A nanobody against the protein component of ribonuclease P

Where a helix lies against a sheet, a binder faces a mixed chemical problem: it must cover nonpolar side chains without crowding them, and supply partners for the polar groups it strips of water. The protein component of ribonuclease P from Flavobacteriaceae offered such a site to a nanobody. Every structure and outcome described here was computed, and none was confirmed by experiment.

Target sequence: MDQSLGIEQRLKNKILIGKLFSQGSSVSKYPLRLVYLKTEHNPETTIKVAVSVSKRSFKKAVDRNRIKRLIREVYRLNKILFTEQVAGESYAFIFLYTGREMPVFDELQNTLVKLSEKFKQQLNT

Starting nanobody, numbered sequentially along the chain: EVQLVESGGRLVRTGGSLRLSCAASGRTDSILGMGWFRQAPGKEREVVAAIILILGAAWHADFVKGRFTISRDNAKNTVYLQMNSLKPEDTAVYYCAAKVFSEDLDRNIFYWGQGTQVTVSS

The first step was A58T+K99L, in the binder's CDR2 and CDR3 loops. Neither old residue had assignable contacts, because the starting nanobody could not be placed reliably on the target. Relative to the start, the pair made the predicted interaction stronger, and the variant became the working design. Leu99 lay against target Phe21, while Thr58 made no steady contact. Leucine plausibly suited the aromatic ring better than a charged lysine, although the two replacements were not separated.

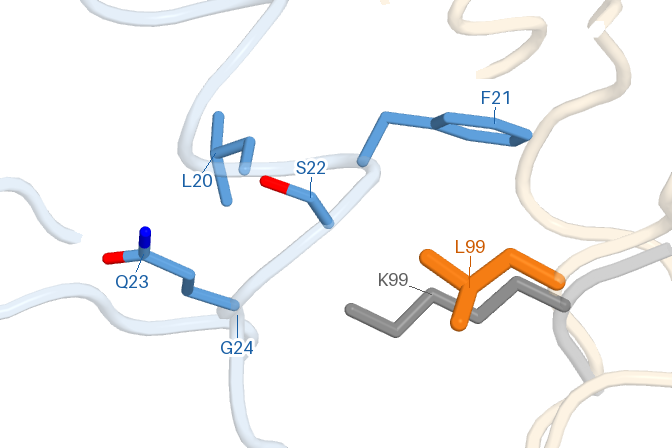
K99L near target Leu20, Phe21 and Ser22, with the old side chain gray, the new one orange and target residues blue. The close-ups each come from a single predicted structure, whose polar contacts are dashed; the description keeps to bonds found in a majority of the models.

Next came A50V+T58V, both in CDR2. Ala50 rested on target Phe21, and Thr58 had no regular partner. With this pair, modelled binding got far worse, and it was set aside. No reliable complex emerged. Valine's extra methyl groups may have crowded the target's ring, though position 58 could also have contributed.

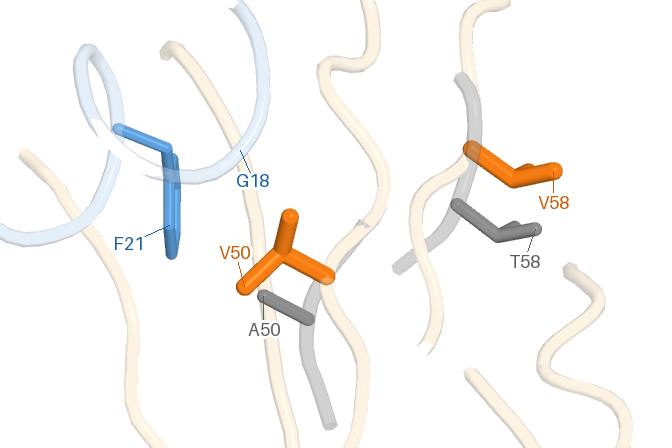
A50V+T58V with target Gly18 and Phe21.

D106L+N108S altered two polar residues of CDR3. Asp106 formed a salt bridge with target Lys118, while Asn108 hydrogen-bonded to the target's Gly24 backbone and Ser26 and lay against its Ser25. The predicted change in binding was a large decrease, and the variant was dropped. Its placement was uncertain, but leucine cannot form a salt bridge and serine has less reach than asparagine, so either loss could have mattered.

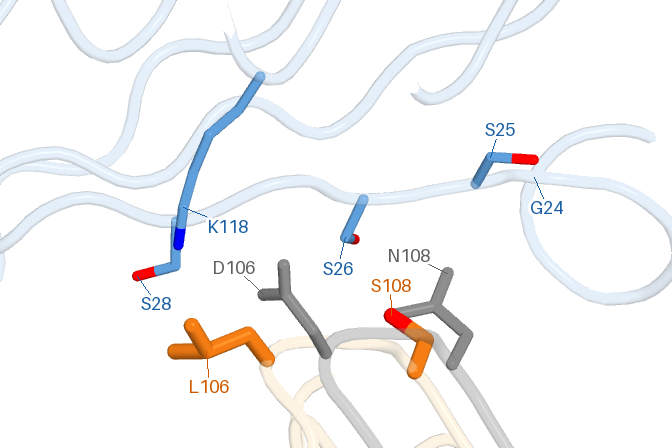
D106L+N108S laid onto the earlier pose, with target Gly24, Ser25, Ser26 and Lys118.

L32W+L99Y exchanged two leucines for aromatic residues. Leu32, in CDR1, grazed target Ser26, Arg33 and Leu96, and Leu99 met target Phe21. Against the working design, the computed interaction was far weaker, so both leucines stayed. The variant had no dependable binding geometry, perhaps because one or both rings needed more room than the interface allowed.

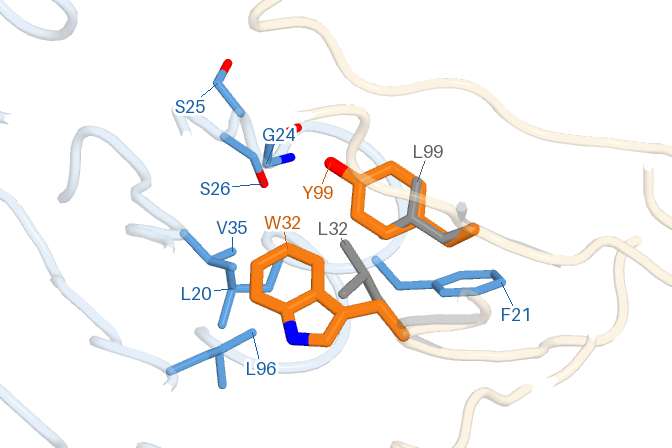
L32W+L99Y laid onto the earlier pose, with target Phe21, Ser26, Val35 and Leu96.

In G35F+F101T, the CDR1 glycine had only brushed target Phe21, whereas the CDR3 phenylalanine had covered target Ser26, Val27, Ser28 and Arg33. Here predicted binding got worse, and the pair was not kept. The nanobody sat differently, with Phe35 lacking a steady contact and Thr101 just reaching target Leu96. Losing a flat ring over the target's sheet was one plausible cause, and added bulk at binder position 35 another.

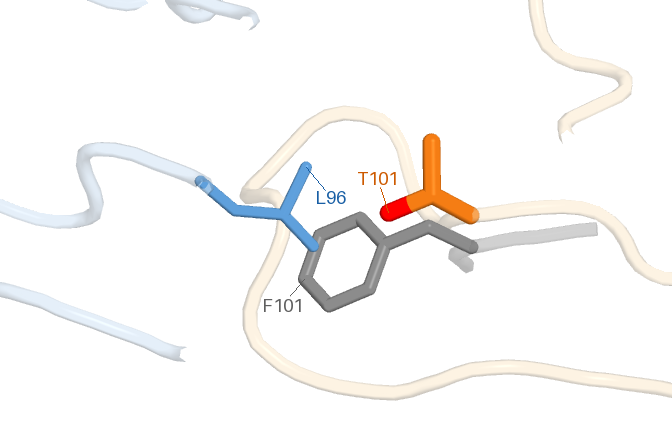
F101T near target Leu96, with the old binder laid onto the new pose.

S30N replaced a CDR1 serine that had no consistent contact with the target. The computed change in binding was an increase, and Asn30 joined the working design. It lightly touched target Arg33. The longer polar side chain may have helped at the rim of the site, although so faint a contact explained little.

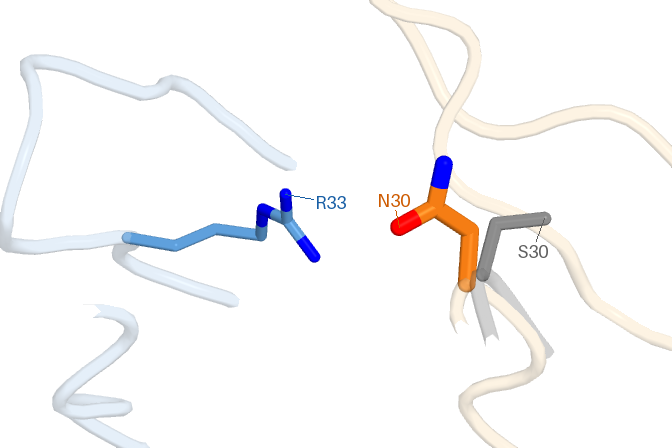
S30N beside target Arg33.

L32I+G33E changed neighbours in CDR1. Leu32 now skimmed target Ser26, Arg33, Val35 and Leu96, and Gly33 lay just within reach of target Phe21. Compared with the working design, the pair made the modelled interaction far weaker and was discarded. No trustworthy arrangement was found. A carboxylate beside a nonpolar ring would be costly to bury, but the isoleucine could equally have been responsible.

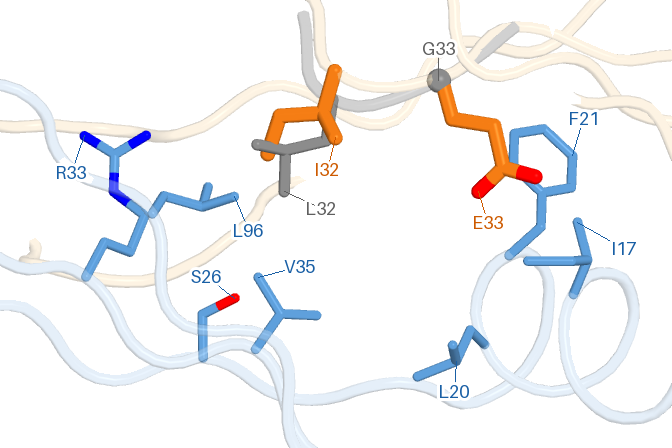
L32I+G33E laid onto the earlier pose, with target Leu20, Phe21, Val35 and Leu96.

L32I+S102D combined the same replacement of the loosely engaged Leu32 with one at a CDR3 serine that had no steady partner. For this combination, expected binding got far worse, and the working design stood. The variant could not be placed with confidence. Suspicion fell on the shared isoleucine, though both variants had also added an acid.

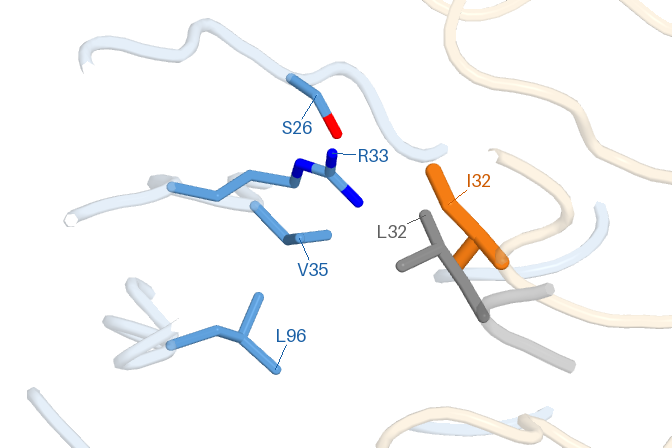
L32I among target Ser26, Arg33, Val35 and Leu96.

I54H+W59T lay in CDR2. Ile54 packed against target Ile94 and Leu96 and made a backbone hydrogen bond to target Ser52, while Trp59 covered Ile17 and Gly18 of the target's helix. The predicted effect on binding was a large decrease, and neither replacement was retained. The complex was left undefined. Both replacements put more polar side chains against nonpolar surfaces, which probably cost hydrophobic packing.

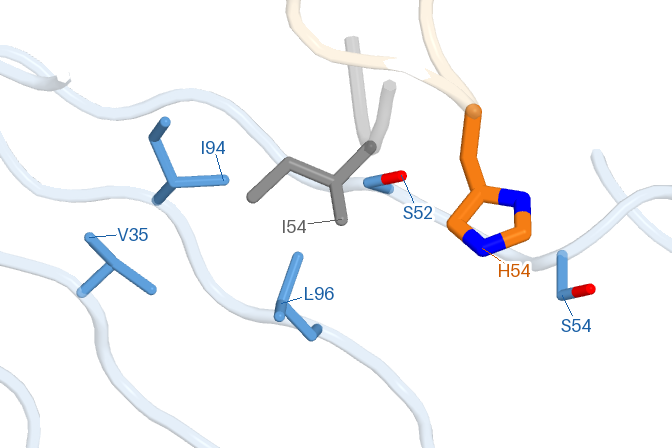
I54H laid onto the earlier pose, with target Val35, Ser52, Ile94 and Leu96.

I54H+N108H involved the same isoleucine on target Ile94 and Leu96, together with the asparagine bonded to target Gly24 and Ser26. Relative to the working design, the computed interaction became far weaker, and the pair was rejected. Again there was no credible placement. Histidine may have mimicked neither the aliphatic shape of isoleucine nor the bonding geometry of an amide.

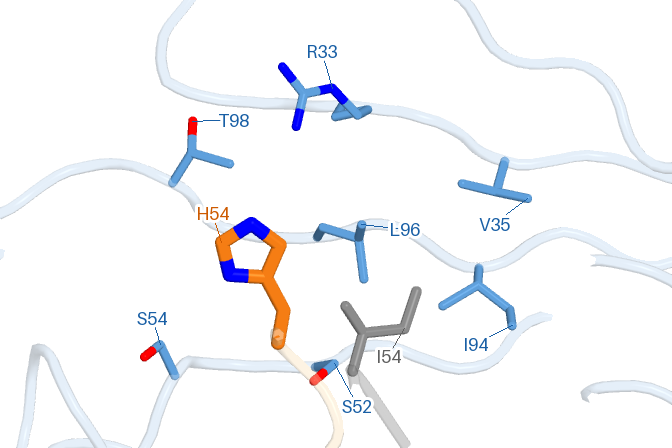
I54H with target Arg33, Val35, Ser52, Ile94 and Leu96.

A50I+I52W enlarged two CDR2 residues. Ala50 touched target Phe21, and Ile52 touched target Ile17 and Phe21. With these replacements, modelled binding got far worse, so the smaller residues remained. The nanobody found no settled position. As with valine at binder position 50, overfilling the space around target Phe21 was a reasonable inference.

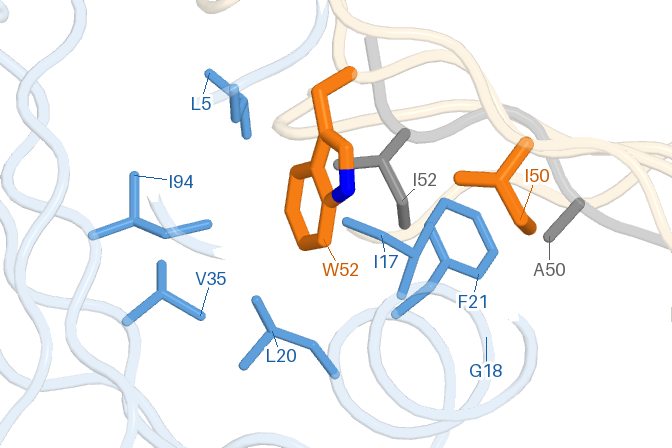
A50I+I52W with target Ile17, Gly18, Leu20 and Phe21.

F101L+F110Q exchanged two CDR3 rings. Phe101 lay on target Ser26, Ser28 and Arg33, and Phe110 on target Phe21. The predicted change in binding was essentially none, and the working design was left as it was. In a different pose, Leu101 packed against target Leu96, while Gln110 both touched target Phe21 and hydrogen-bonded to its backbone. The new contacts may have roughly repaid those lost.

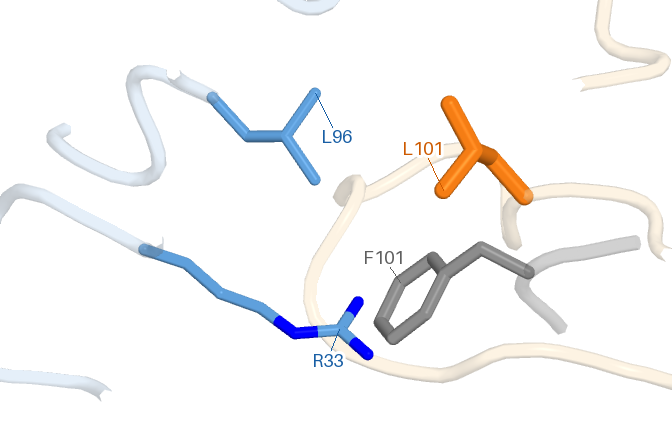
F101L with target Arg33 and Leu96, the old binder laid onto the new pose.

L32I was then made alone, at the leucine that grazed target Ser26, Arg33, Val35 and Leu96. Against the working design, it made the modelled interaction far weaker and was not adopted. No reliable complex remained, so this replacement could by itself account for the losses in the two earlier pairs containing it. Isoleucine branches closer to the backbone than leucine, and that shape may have fitted poorly among the neighbours it had in this design.

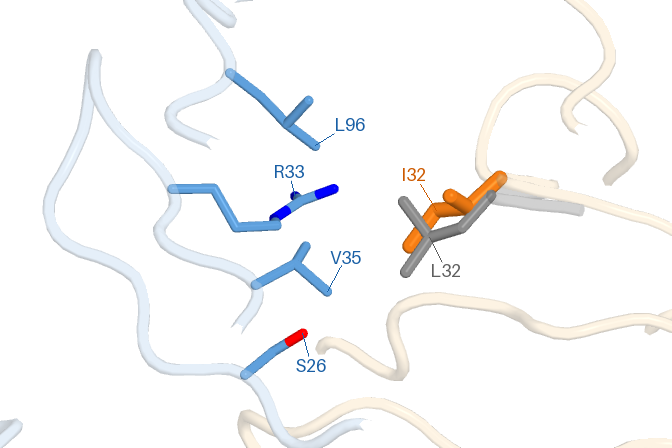
L32I laid onto the earlier pose, with target Ser26, Arg33, Val35 and Leu96.

N108D put an acid in place of the amide that engaged target Gly24, Ser25 and Ser26. In this case, computed binding got far worse, and Asn108 stayed. The variant's position was unresolved. Aspartate has nearly the same shape, but its side chain cannot donate a hydrogen bond to a backbone carbonyl. The site probably needed a precisely positioned donor, which would also fit the serine and histidine variants.

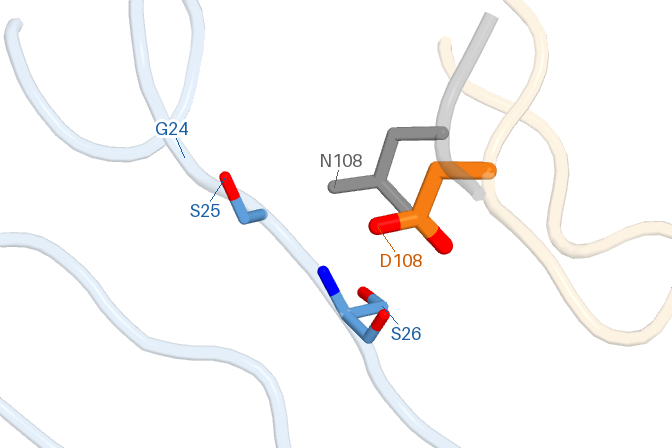
N108D laid onto the earlier pose, with target Gly24, Ser25 and Ser26.

L32I+F101H changed two residues facing the same patch. Leu32 skimmed target Ser26, Arg33, Val35 and Leu96, and Phe101 rested on target Ser26, Ser28 and Arg33. The predicted change in binding was a large increase, and both replacements entered the working design. Ile32 packed against target Val35. His101 kept the old ring's contacts, touched target Val27 and hydrogen-bonded to target Ser26. Elsewhere, binder Ile52, Ala57 and Asp106 gained contacts with target Leu20, Lys12 and Val27, respectively.

Since L32I alone had been harmful, His101 made the difference in its presence. A smaller ring, held by a hydrogen bond, may have let the isoleucine and the nearby loops settle closer to the target. F101H was never tried alone, so whether Ile32 helped or was merely tolerated remained open.

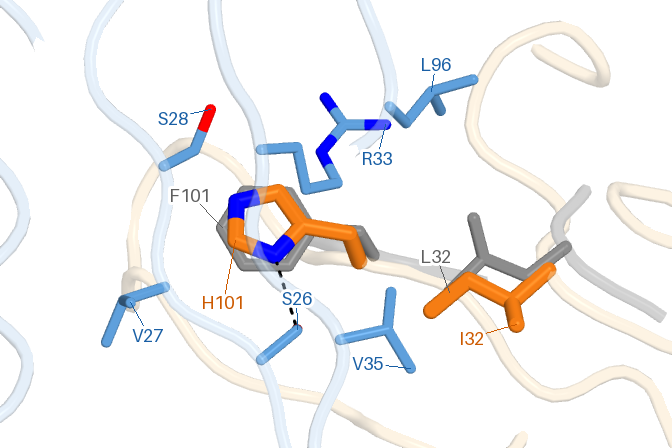
L32I+F101H with target Ser26, Val27, Ser28, Arg33, Val35 and Leu96.

L53I+I109V made conservative replacements in CDR2 and CDR3, at residues without steady target contacts. Relative to the working design, the pair made the predicted interaction stronger and was kept. Neither new residue engaged the target consistently. Binder Asn108 gained packing against target Ser26, and binder Ala57 lost its contact with target Lys12. A small adjustment of the loops was possible, but the contacts did not explain the gain.

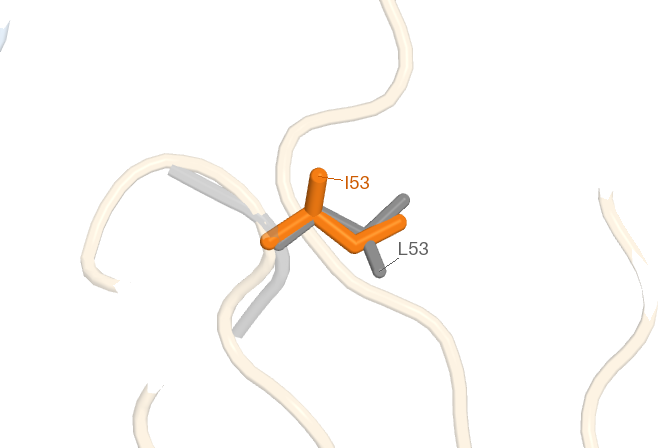
L53I, with no target residue close enough to be drawn.

That variant was the best overall. It carried S30N+L32I+L53I+A58T+K99L+F101H+I109V, had a confidently modelled interface, and was predicted to bind far better than the start.

Final sequence: EVQLVESGGRLVRTGGSLRLSCAASGRTDNIIGMGWFRQAPGKEREVVAAIIIILGATWHADFVKGRFTISRDNAKNTVYLQMNSLKPEDTAVYYCAALVHSEDLDRNVFYWGQGTQVTVSS

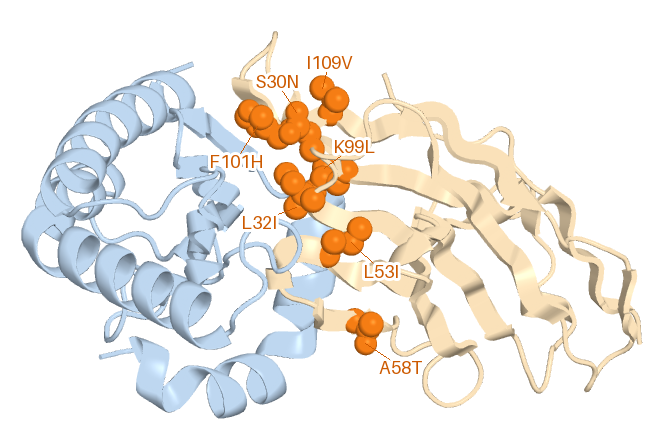
The whole final complex, with the target pale blue, the binder pale orange and side chains that differ from the start as orange spheres.

The predictions favored a close nonpolar enclosure for target Phe21, built from binder Phe37, Val47, Ala50, Ile52, Leu99 and Phe110, with position 50 kept small. Beside it, the broad ring of binder Trp59 covered the target's helix, and aliphatic binder residues at 32, 54 and 55 met the sheet at target Val35, Ile94 and Leu96. The polar side of the site favored exact partners from the binder: the His101 ring at target Ser26, the Asn108 amide at target Gly24 and Ser26, and the acids Glu103 and Asp106 opposite target Arg33 and Lys118.

The predictions argued against aspartate at binder position 108, and against isoleucine at 32 while 101 remained phenylalanine. Less certainly, because these came in pairs, they disfavored added bulk or charge around target Phe21, polar replacements of binder Ile54 and Trp59, and loss of the binder's acid at 106.